# Designing a minibinder for a glucose-6-phosphate dehydrogenase domain

The target is a glucose-6-phosphate dehydrogenase NAD-binding domain-containing protein from Oscillatoriales, possibly just one domain of it: MAKTLILHGSSGDLSQRQILPALLILHKTGQLNSMKIIALAMEPWDTDTFASKMWEAMLAKNSVPKGYTESDWLDFVQEKVLYMNLNLEVSDEKQVA

The starting binder has 72 residues: DYFAEILKLIIELPPEKGKSLIMEIFPGKEGTDDAMIVNQLDGKTLPLAVSPKVPLKEMKRIVKEEIEKFLA

Backbone model:
């Protein structure tokens, strides 16, 4: 069965401090299984840029889980995350929520 | 990790009752760790308000109870 997580405000403070670290833990402990993550925000980034920016942010906020490496993080993002820039310039993008 | 425990409960929803799970996480008020987690299982919606100000044991109990009612 398909399982999808849509993370709104994915580049923001809650994501950096709480949600992305939690998802990394769940991935490394085998608890995400088939789940895929769509990370939504306004920055004009591709997924690789999202990954590097969020790693830097987690380090700056001291939210990287103890014992986890950048390699763990990048593997997680590569396997599970698709970043989608919400700056589509269409007035009816309320479906983002 | 508070959110890891809460998200795990939702991710573990029984697949027999739902053909797909869409979980949407919305941040709450700026400056808080509050979030709204809106879950769609087989087209039906279960919103869950999560606040780390609520002790983890109590939040897990609330979430489990809401899931059980939703699946009943």
């Amino acid at each position: 069965m398909a399982k999808t997580l849509i993370l709104h405000g994915s580049s923001g403070d809650l994501s950096q401090r709480q949600i992305l670290p939690a998802l990394l833990i769940l991935h490394k402990t085998g608890q995400l299984n088939s789940m895929k993550i769509i990370a939504l925000a306004m920055e004009p980034w591709d997924t690789d840029t999202f990954a590097s920016k969020m790693w830097e942010a987690m380090l700056a906020k001291n939210s990287v889980p103890k014992g986890y490496t950048e390699s763990d993080w990048l593997d997680f993002v590569q396997e599970k995350v698709l970043y989608m820039n919400l700056n589509l310039e269409v007035s009816d993008e309320k479906q983002v929520a | 990790d508070y959110f890891a425990e809460i998200l795990k409960l939702i991710i573990e929803l029984p697949p027999e009752k739902g053909k797909s799970l869409i979980m949407e996480i919305f941040p709450g008020k700026e400056g808080t760790d509050d979030a709204m987690i809106v879950n769609q299982l087989d087209g039906k919606t279960l919103p869950l308000a999560v606040s780390p100000k609520v002790p983890l044991k109590e939040m897990k109990r609330i979430v489990k109870e809401e899931i059980e009612k939703f699946l009943a």

The site combines a target strand, Ala2 to His8, with a helical surface that includes Leu14, Arg17, Gln18, Ile19 and Leu26. The binder's first strand pairs with the target strand, its first helix lies against the helical surface and nearby loop residues Gln31 and Met35, and its Asp33 reaches Arg17 and Gln18. All structures and binding effects here are model predictions, not experimental findings.

## The Arg17 loop and the helix face

The first candidate, D33L/D34M, comes out far behind the starting design in the prediction. Binder Asp33 forms a salt bridge with target Arg17 and a hydrogen bond to Gln18; leucine can make neither and rests against Ile19 instead. Met34 finds no stable partner. The lost polar contacts are a plausible cause, though the two changes are not separated.

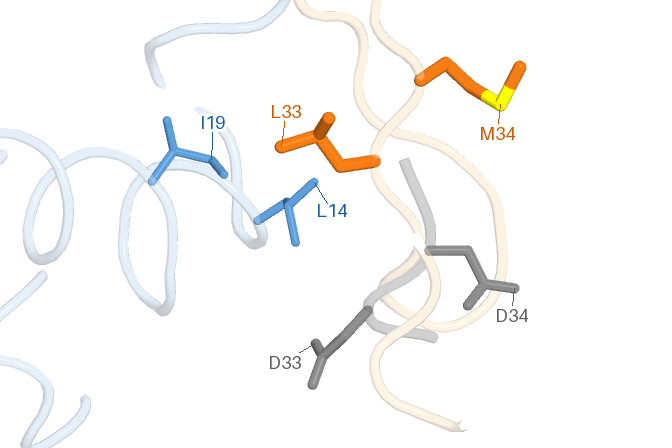
D33L/D34M near target Leu14 and Ile19, with the old binder overlaid on the new pose, old side chains in gray, new ones in orange and target residues in blue. The close-ups each come from a single predicted structure, whose polar contacts are dashed; a bond that most other predictions lack is treated as absent in the text.

K8N/E24F ranks about level with the start. On the binder helix, Asn8 keeps lysine's contact with target Gln31 and adds Leu26. On the strand, Phe24 still meets target Ile6 but lacks glutamate's hydrogen bond to His8.

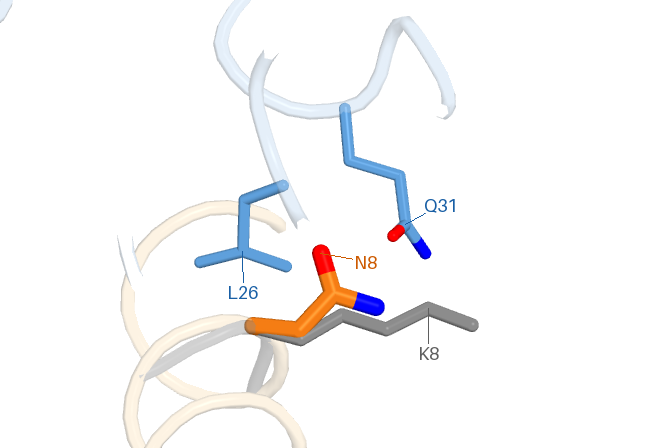
K8N beside target Leu26 and Gln31.

## Along the paired strands

S20D leaves predicted affinity essentially unchanged. Serine in this binder loop only grazes target Met1 and Ala2, and aspartate just brushes Ala2, so little contact is at stake.

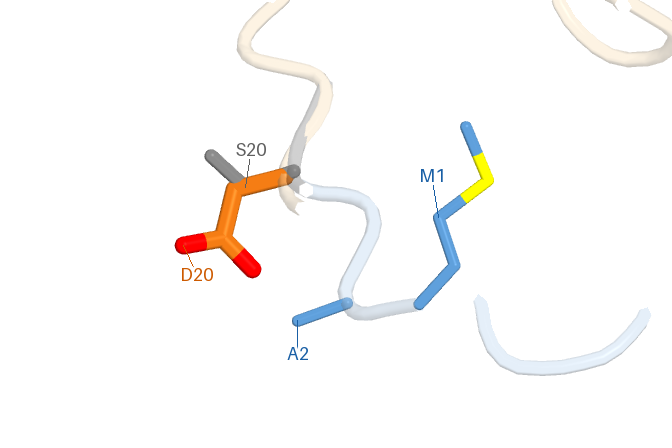
S20D near target Met1 and Ala2.

The calculation is similarly indifferent to K19E/F26S. Binder position 19 stays at the fringe near target Met1 despite its reversed charge. Ser26 gives up most of phenylalanine's contact with target His8, suggesting that the ring is dispensable.

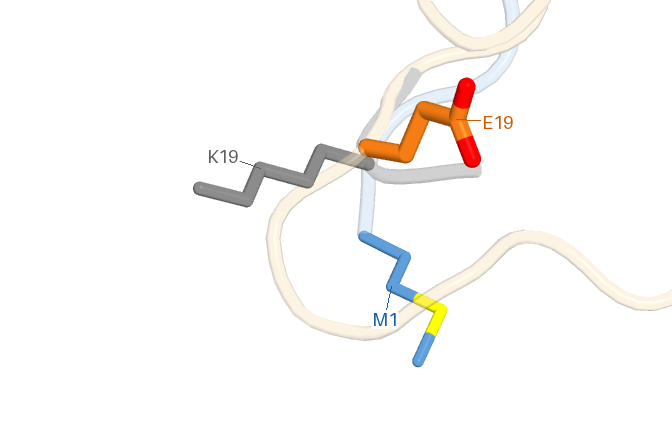
K19E near target Met1.

S20W/I25F also makes little difference to the ranking. Binder Trp20 hardly reaches target Lys3. Phe25 preserves isoleucine's backbone hydrogen bonds to target Ile6 and His8 and its packing against Leu7 and Ile19, while trading Leu5 for Leu14. This hydrophobic patch seems able to accept a ring.

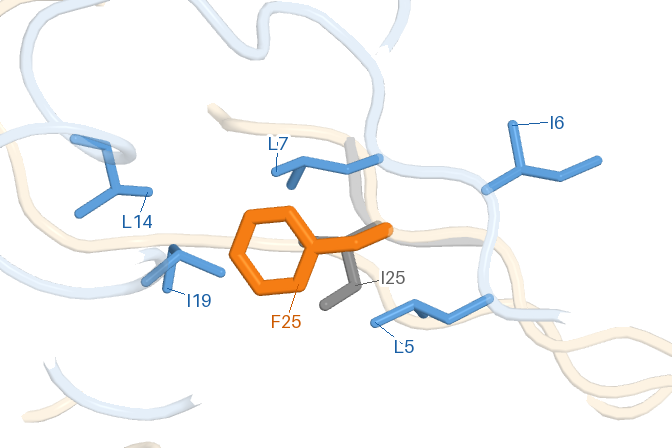
I25F among target Leu5, Ile6, Leu7, Leu14 and Ile19.

With L21I/E24V, predicted binding holds steady. Binder Ile21 shifts its packing from target Lys3 to Met1, keeping the backbone bond to Thr4 but losing the one to Ala2. Val24 retains contact with target Ile6 without bonding to His8.

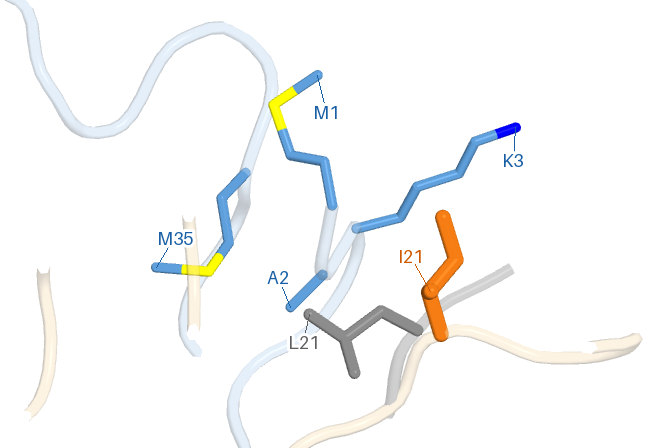
L21I with target Met1, Ala2, Lys3 and Met35.

## Around the binder's first helix

D1F is predicted to impair binding. The binder's terminal aspartate sits against target Ala22 and Ile25, whereas phenylalanine only skims Ile25. Those neighbors are hydrophobic, but the larger ring apparently fails to settle against them.

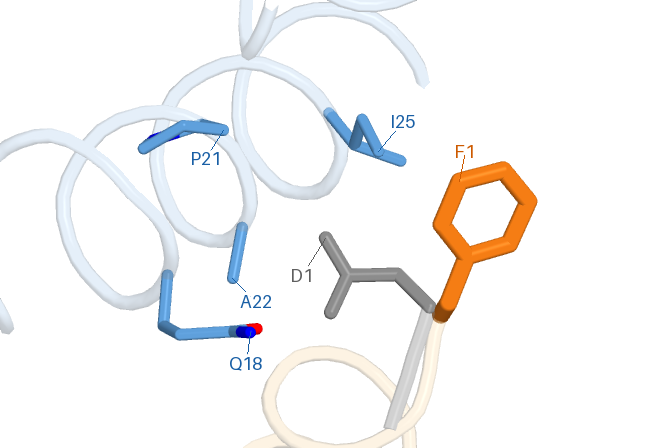
D1F near target Gln18, Pro21, Ala22 and Ile25.

E12N/L21Y comes out ahead in the prediction and replaces the start as the running best. Binder Tyr21 keeps leucine's contact with target Lys3 and backbone bond to Thr4, loses the bond to Ala2, and reaches Met35. Asn12 lightly touches target Gln31, where glutamate had no steady contact. The ring's reach may help, but the gain belongs to the pair.

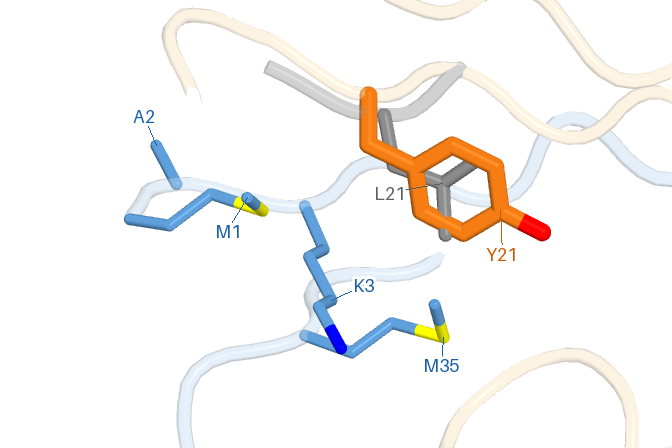
L21Y with target Met1, Ala2, Lys3 and Met35.

## Facing Arg17 and Met35

Predicted affinity decreases with D33K, built on the new running best. The binder loses its salt bridge to target Arg17 and hydrogen bond to Gln18, and puts a positive charge beside the arginine. This lone change supports a need for aspartate's polar contacts.

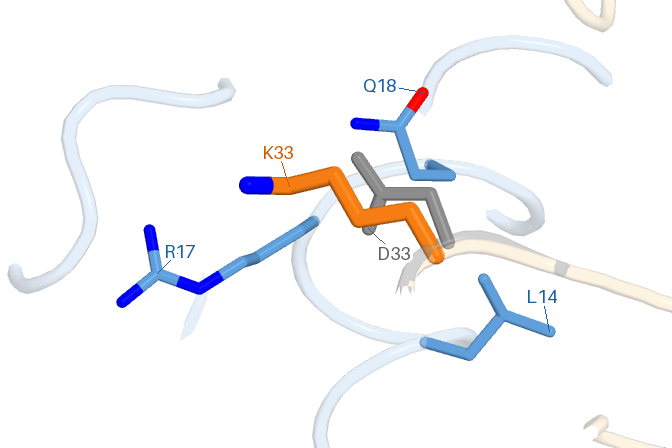
D33K near target Leu14, Arg17 and Gln18.

I11T/M23I ranks alongside the running best. Binder Thr11 retains the contacts with target Lys3 and Met35, adding Leu32 and a hydrogen bond to the Gln31 backbone. Ile23 reproduces methionine's strand pairing and packing against target Leu5. Binder Tyr21 loses Met35, and the new contacts bring no net benefit.

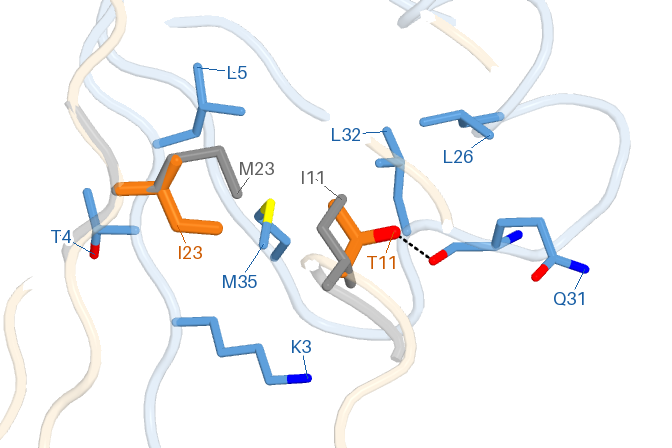
I11T/M23I with target Lys3, Thr4, Leu5, Leu26, Gln31, Leu32 and Met35.

D33I is strongly disfavored by the calculation. Like leucine, isoleucine meets target Ile19 in place of Arg17 and Gln18. Farther away, binder Tyr21 loses its contacts with target Lys3, Thr4 and Met35. Aspartate may therefore help position the whole binder, a job that hydrophobic contact does not seem to replace.

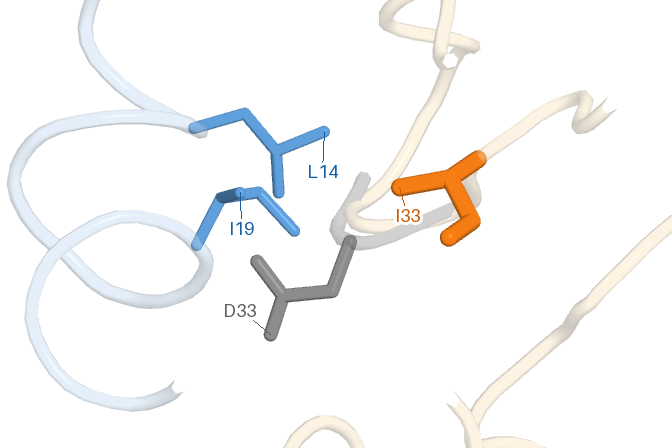
D33I near target Leu14 and Ile19, with the old binder overlaid on the new pose.

## Toward Gln31 and Leu14

K8R/K17W ranks far lower than the running best. Binder Arg8 keeps lysine's contacts with target Leu26 and Gln31 and adds a hydrogen bond to Gln31, while Trp17 loses a faint contact with Met1. Binder Tyr21 leaves Met35, but that also happened with I11T/M23I at no net cost. The contacts do not explain the drop.

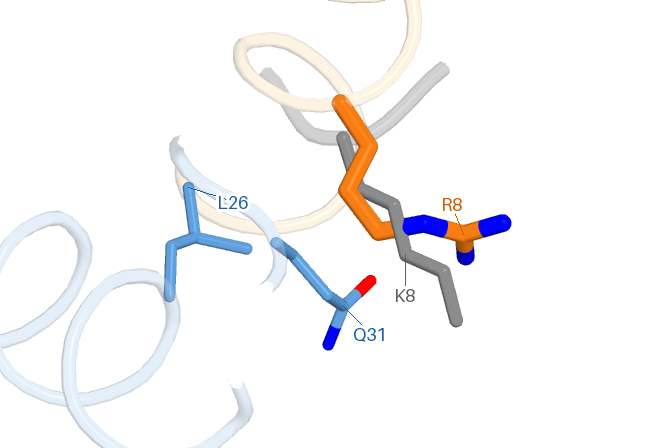
K8R beside target Leu26 and Gln31.

For A35G, in the binder's second strand, predicted affinity falls sharply. Alanine and glycine both only graze target Leu14, so direct contact offers little explanation. Glycine's flexibility could loosen the strand or the nearby loop carrying binder Asp33.

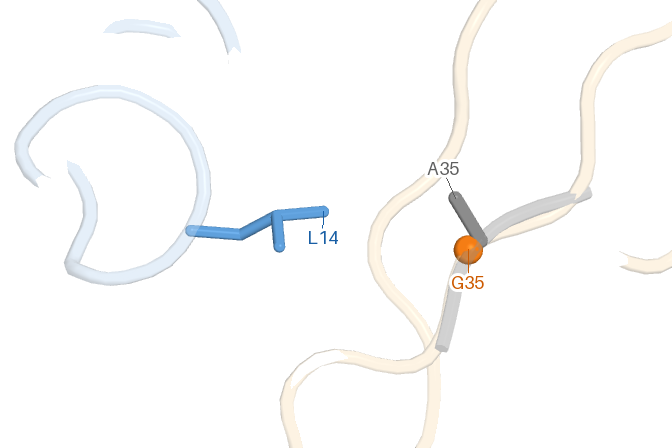
A35G near target Leu14.

## The strand between Lys3 and His8

Y21F is neither favored nor disfavored by the calculation. The binder's phenylalanine meets target Lys3 and Met35 as tyrosine does, keeps the Thr4 backbone bond and restores the one to Ala2. Tyrosine's hydroxyl appears unnecessary.

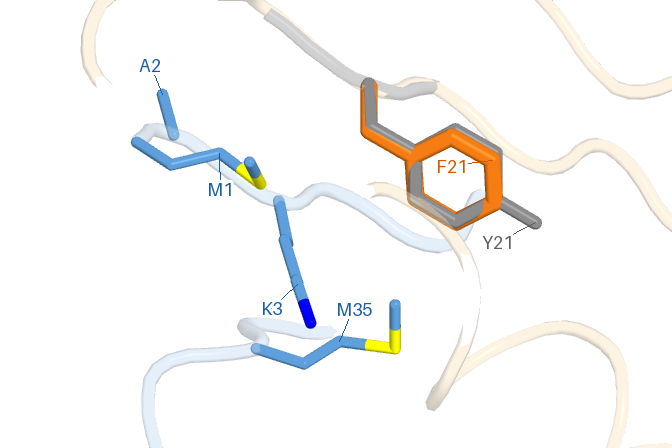
Y21F with target Met1, Ala2, Lys3 and Met35.

P14F/E24H is predicted to improve binding and becomes the running best, with E12N/L21Y retained. Binder Phe14 makes a backbone hydrogen bond to target Lys3, where proline had no lasting contact. His24 matches glutamate's packing against target Ile6 and hydrogen bond to His8. Removing proline may let the helix adjust, but neither change is tested alone.

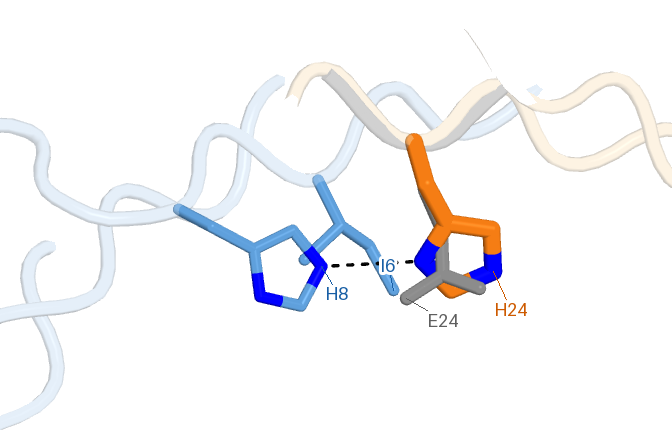
E24H beside target Ile6 and His8.

F26T/D34W comes out about even with this design. Binder Thr26 keeps only a trace of the ring's contact with target His8. Trp34, for all its bulk, touches target Leu14 as lightly as aspartate did.

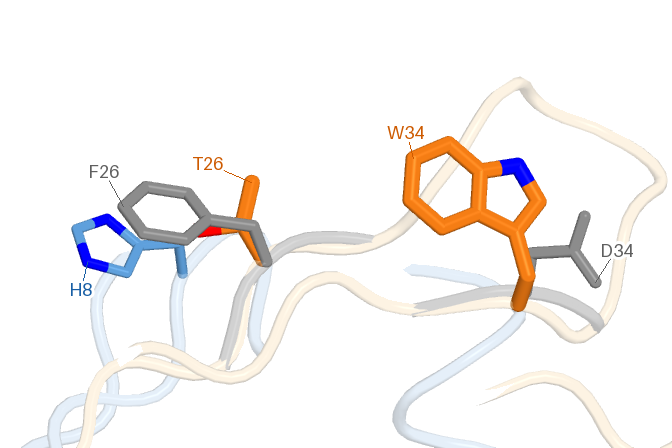
F26T/D34W with target His8.

Predicted affinity hardly moves with H24R/F26A. Binder Arg24 takes over histidine's contacts with target Ile6 and His8, while Ala26 only brushes His8 and Leu14. Serine, threonine and alanine have now each replaced Phe26 in paired changes without a net penalty.

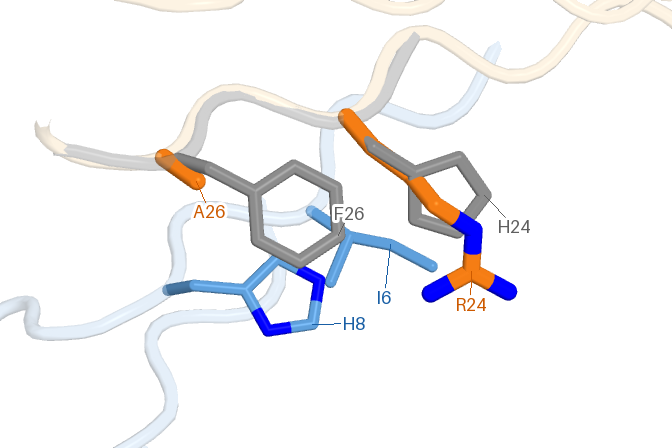
H24R/F26A beside target Ile6 and His8.

## The helix beside Lys3

I11F/K19R earns much the same rank as the running best. Binder Phe11 extends isoleucine's packing from target Met35 to Leu5, Leu26 and Leu32, while Tyr21 loses Met35. Arg19 remains peripheral, near target Met1 and Ala2. Broader hydrophobic contact does not translate into a predicted gain here.

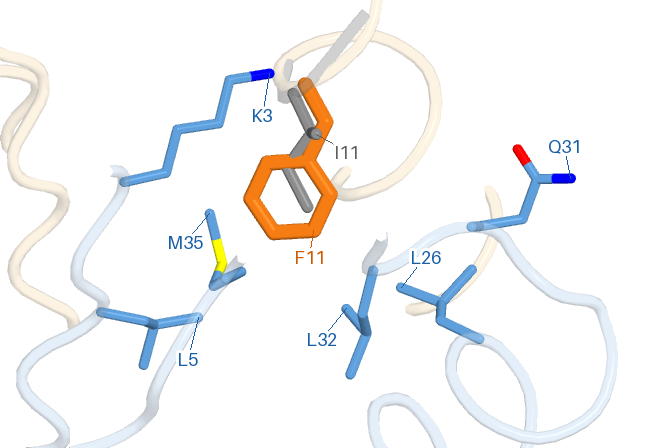
I11F among target Lys3, Leu5, Leu26, Gln31, Leu32 and Met35.

P15D ranks higher and becomes the running best. Proline in the binder helix scarcely reaches target Lys3; aspartate lies against it and forms a salt bridge. Binder Ser20 and Tyr21 also gain hydrogen bonds to the target's Ala2 backbone, although Ile11 loses its bond to Lys3. The new charge pair probably helps, perhaps along with a better-seated strand end.

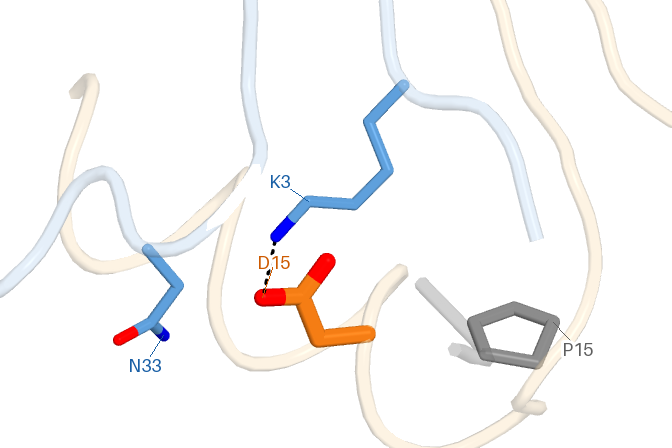
P15D near target Lys3 and Asn33.

## What this target wants

The overall best design carries E12N/P14F/P15D/L21Y/E24H and comes out far ahead of the start, with a confidently predicted interface.

Its sequence is: DYFAEILKLIINLFDEKGKSYIMHIFPGKEGTDDAMIVNQLDGKTLPLAVSPKVPLKEMKRIVKEEIEKFLA

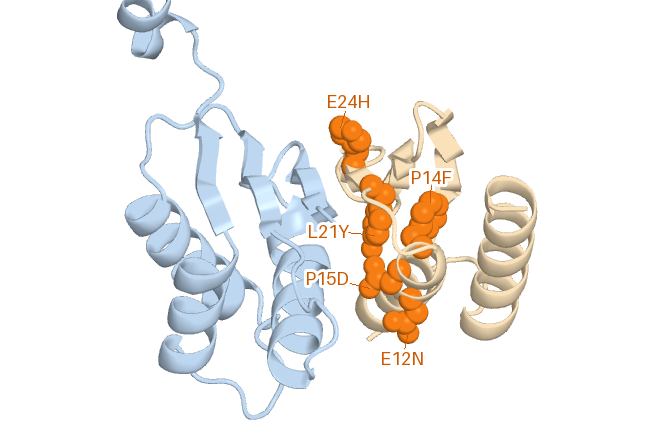
The final complex, with the target in pale blue, the binder in pale orange and side chains that differ from the start as orange spheres.

The predictions favor a paired strand flanked by acidic residues: binder Asp33 facing target Arg17 and Gln18, and binder Asp15 facing target Lys3. Between them, binder positions 21, 23 and 25 supply backbone hydrogen bonds and hydrophobic packing. Tyrosine or phenylalanine suits position 21, methionine or isoleucine 23, and isoleucine or phenylalanine 25. On the helix, Phe3 covers target Gln18 and Ile19, and Ala4 meets Ala22, though neither was varied.

Binder positions 11, 19, 20, 24 and 26 appear permissive. Asn12, Phe14 and His24 are supported only as members of their pairs. The calculations argue against hydrophobic or positive replacements for Asp33, phenylalanine at position 1, glycine at position 35 and the K8R/K17W combination.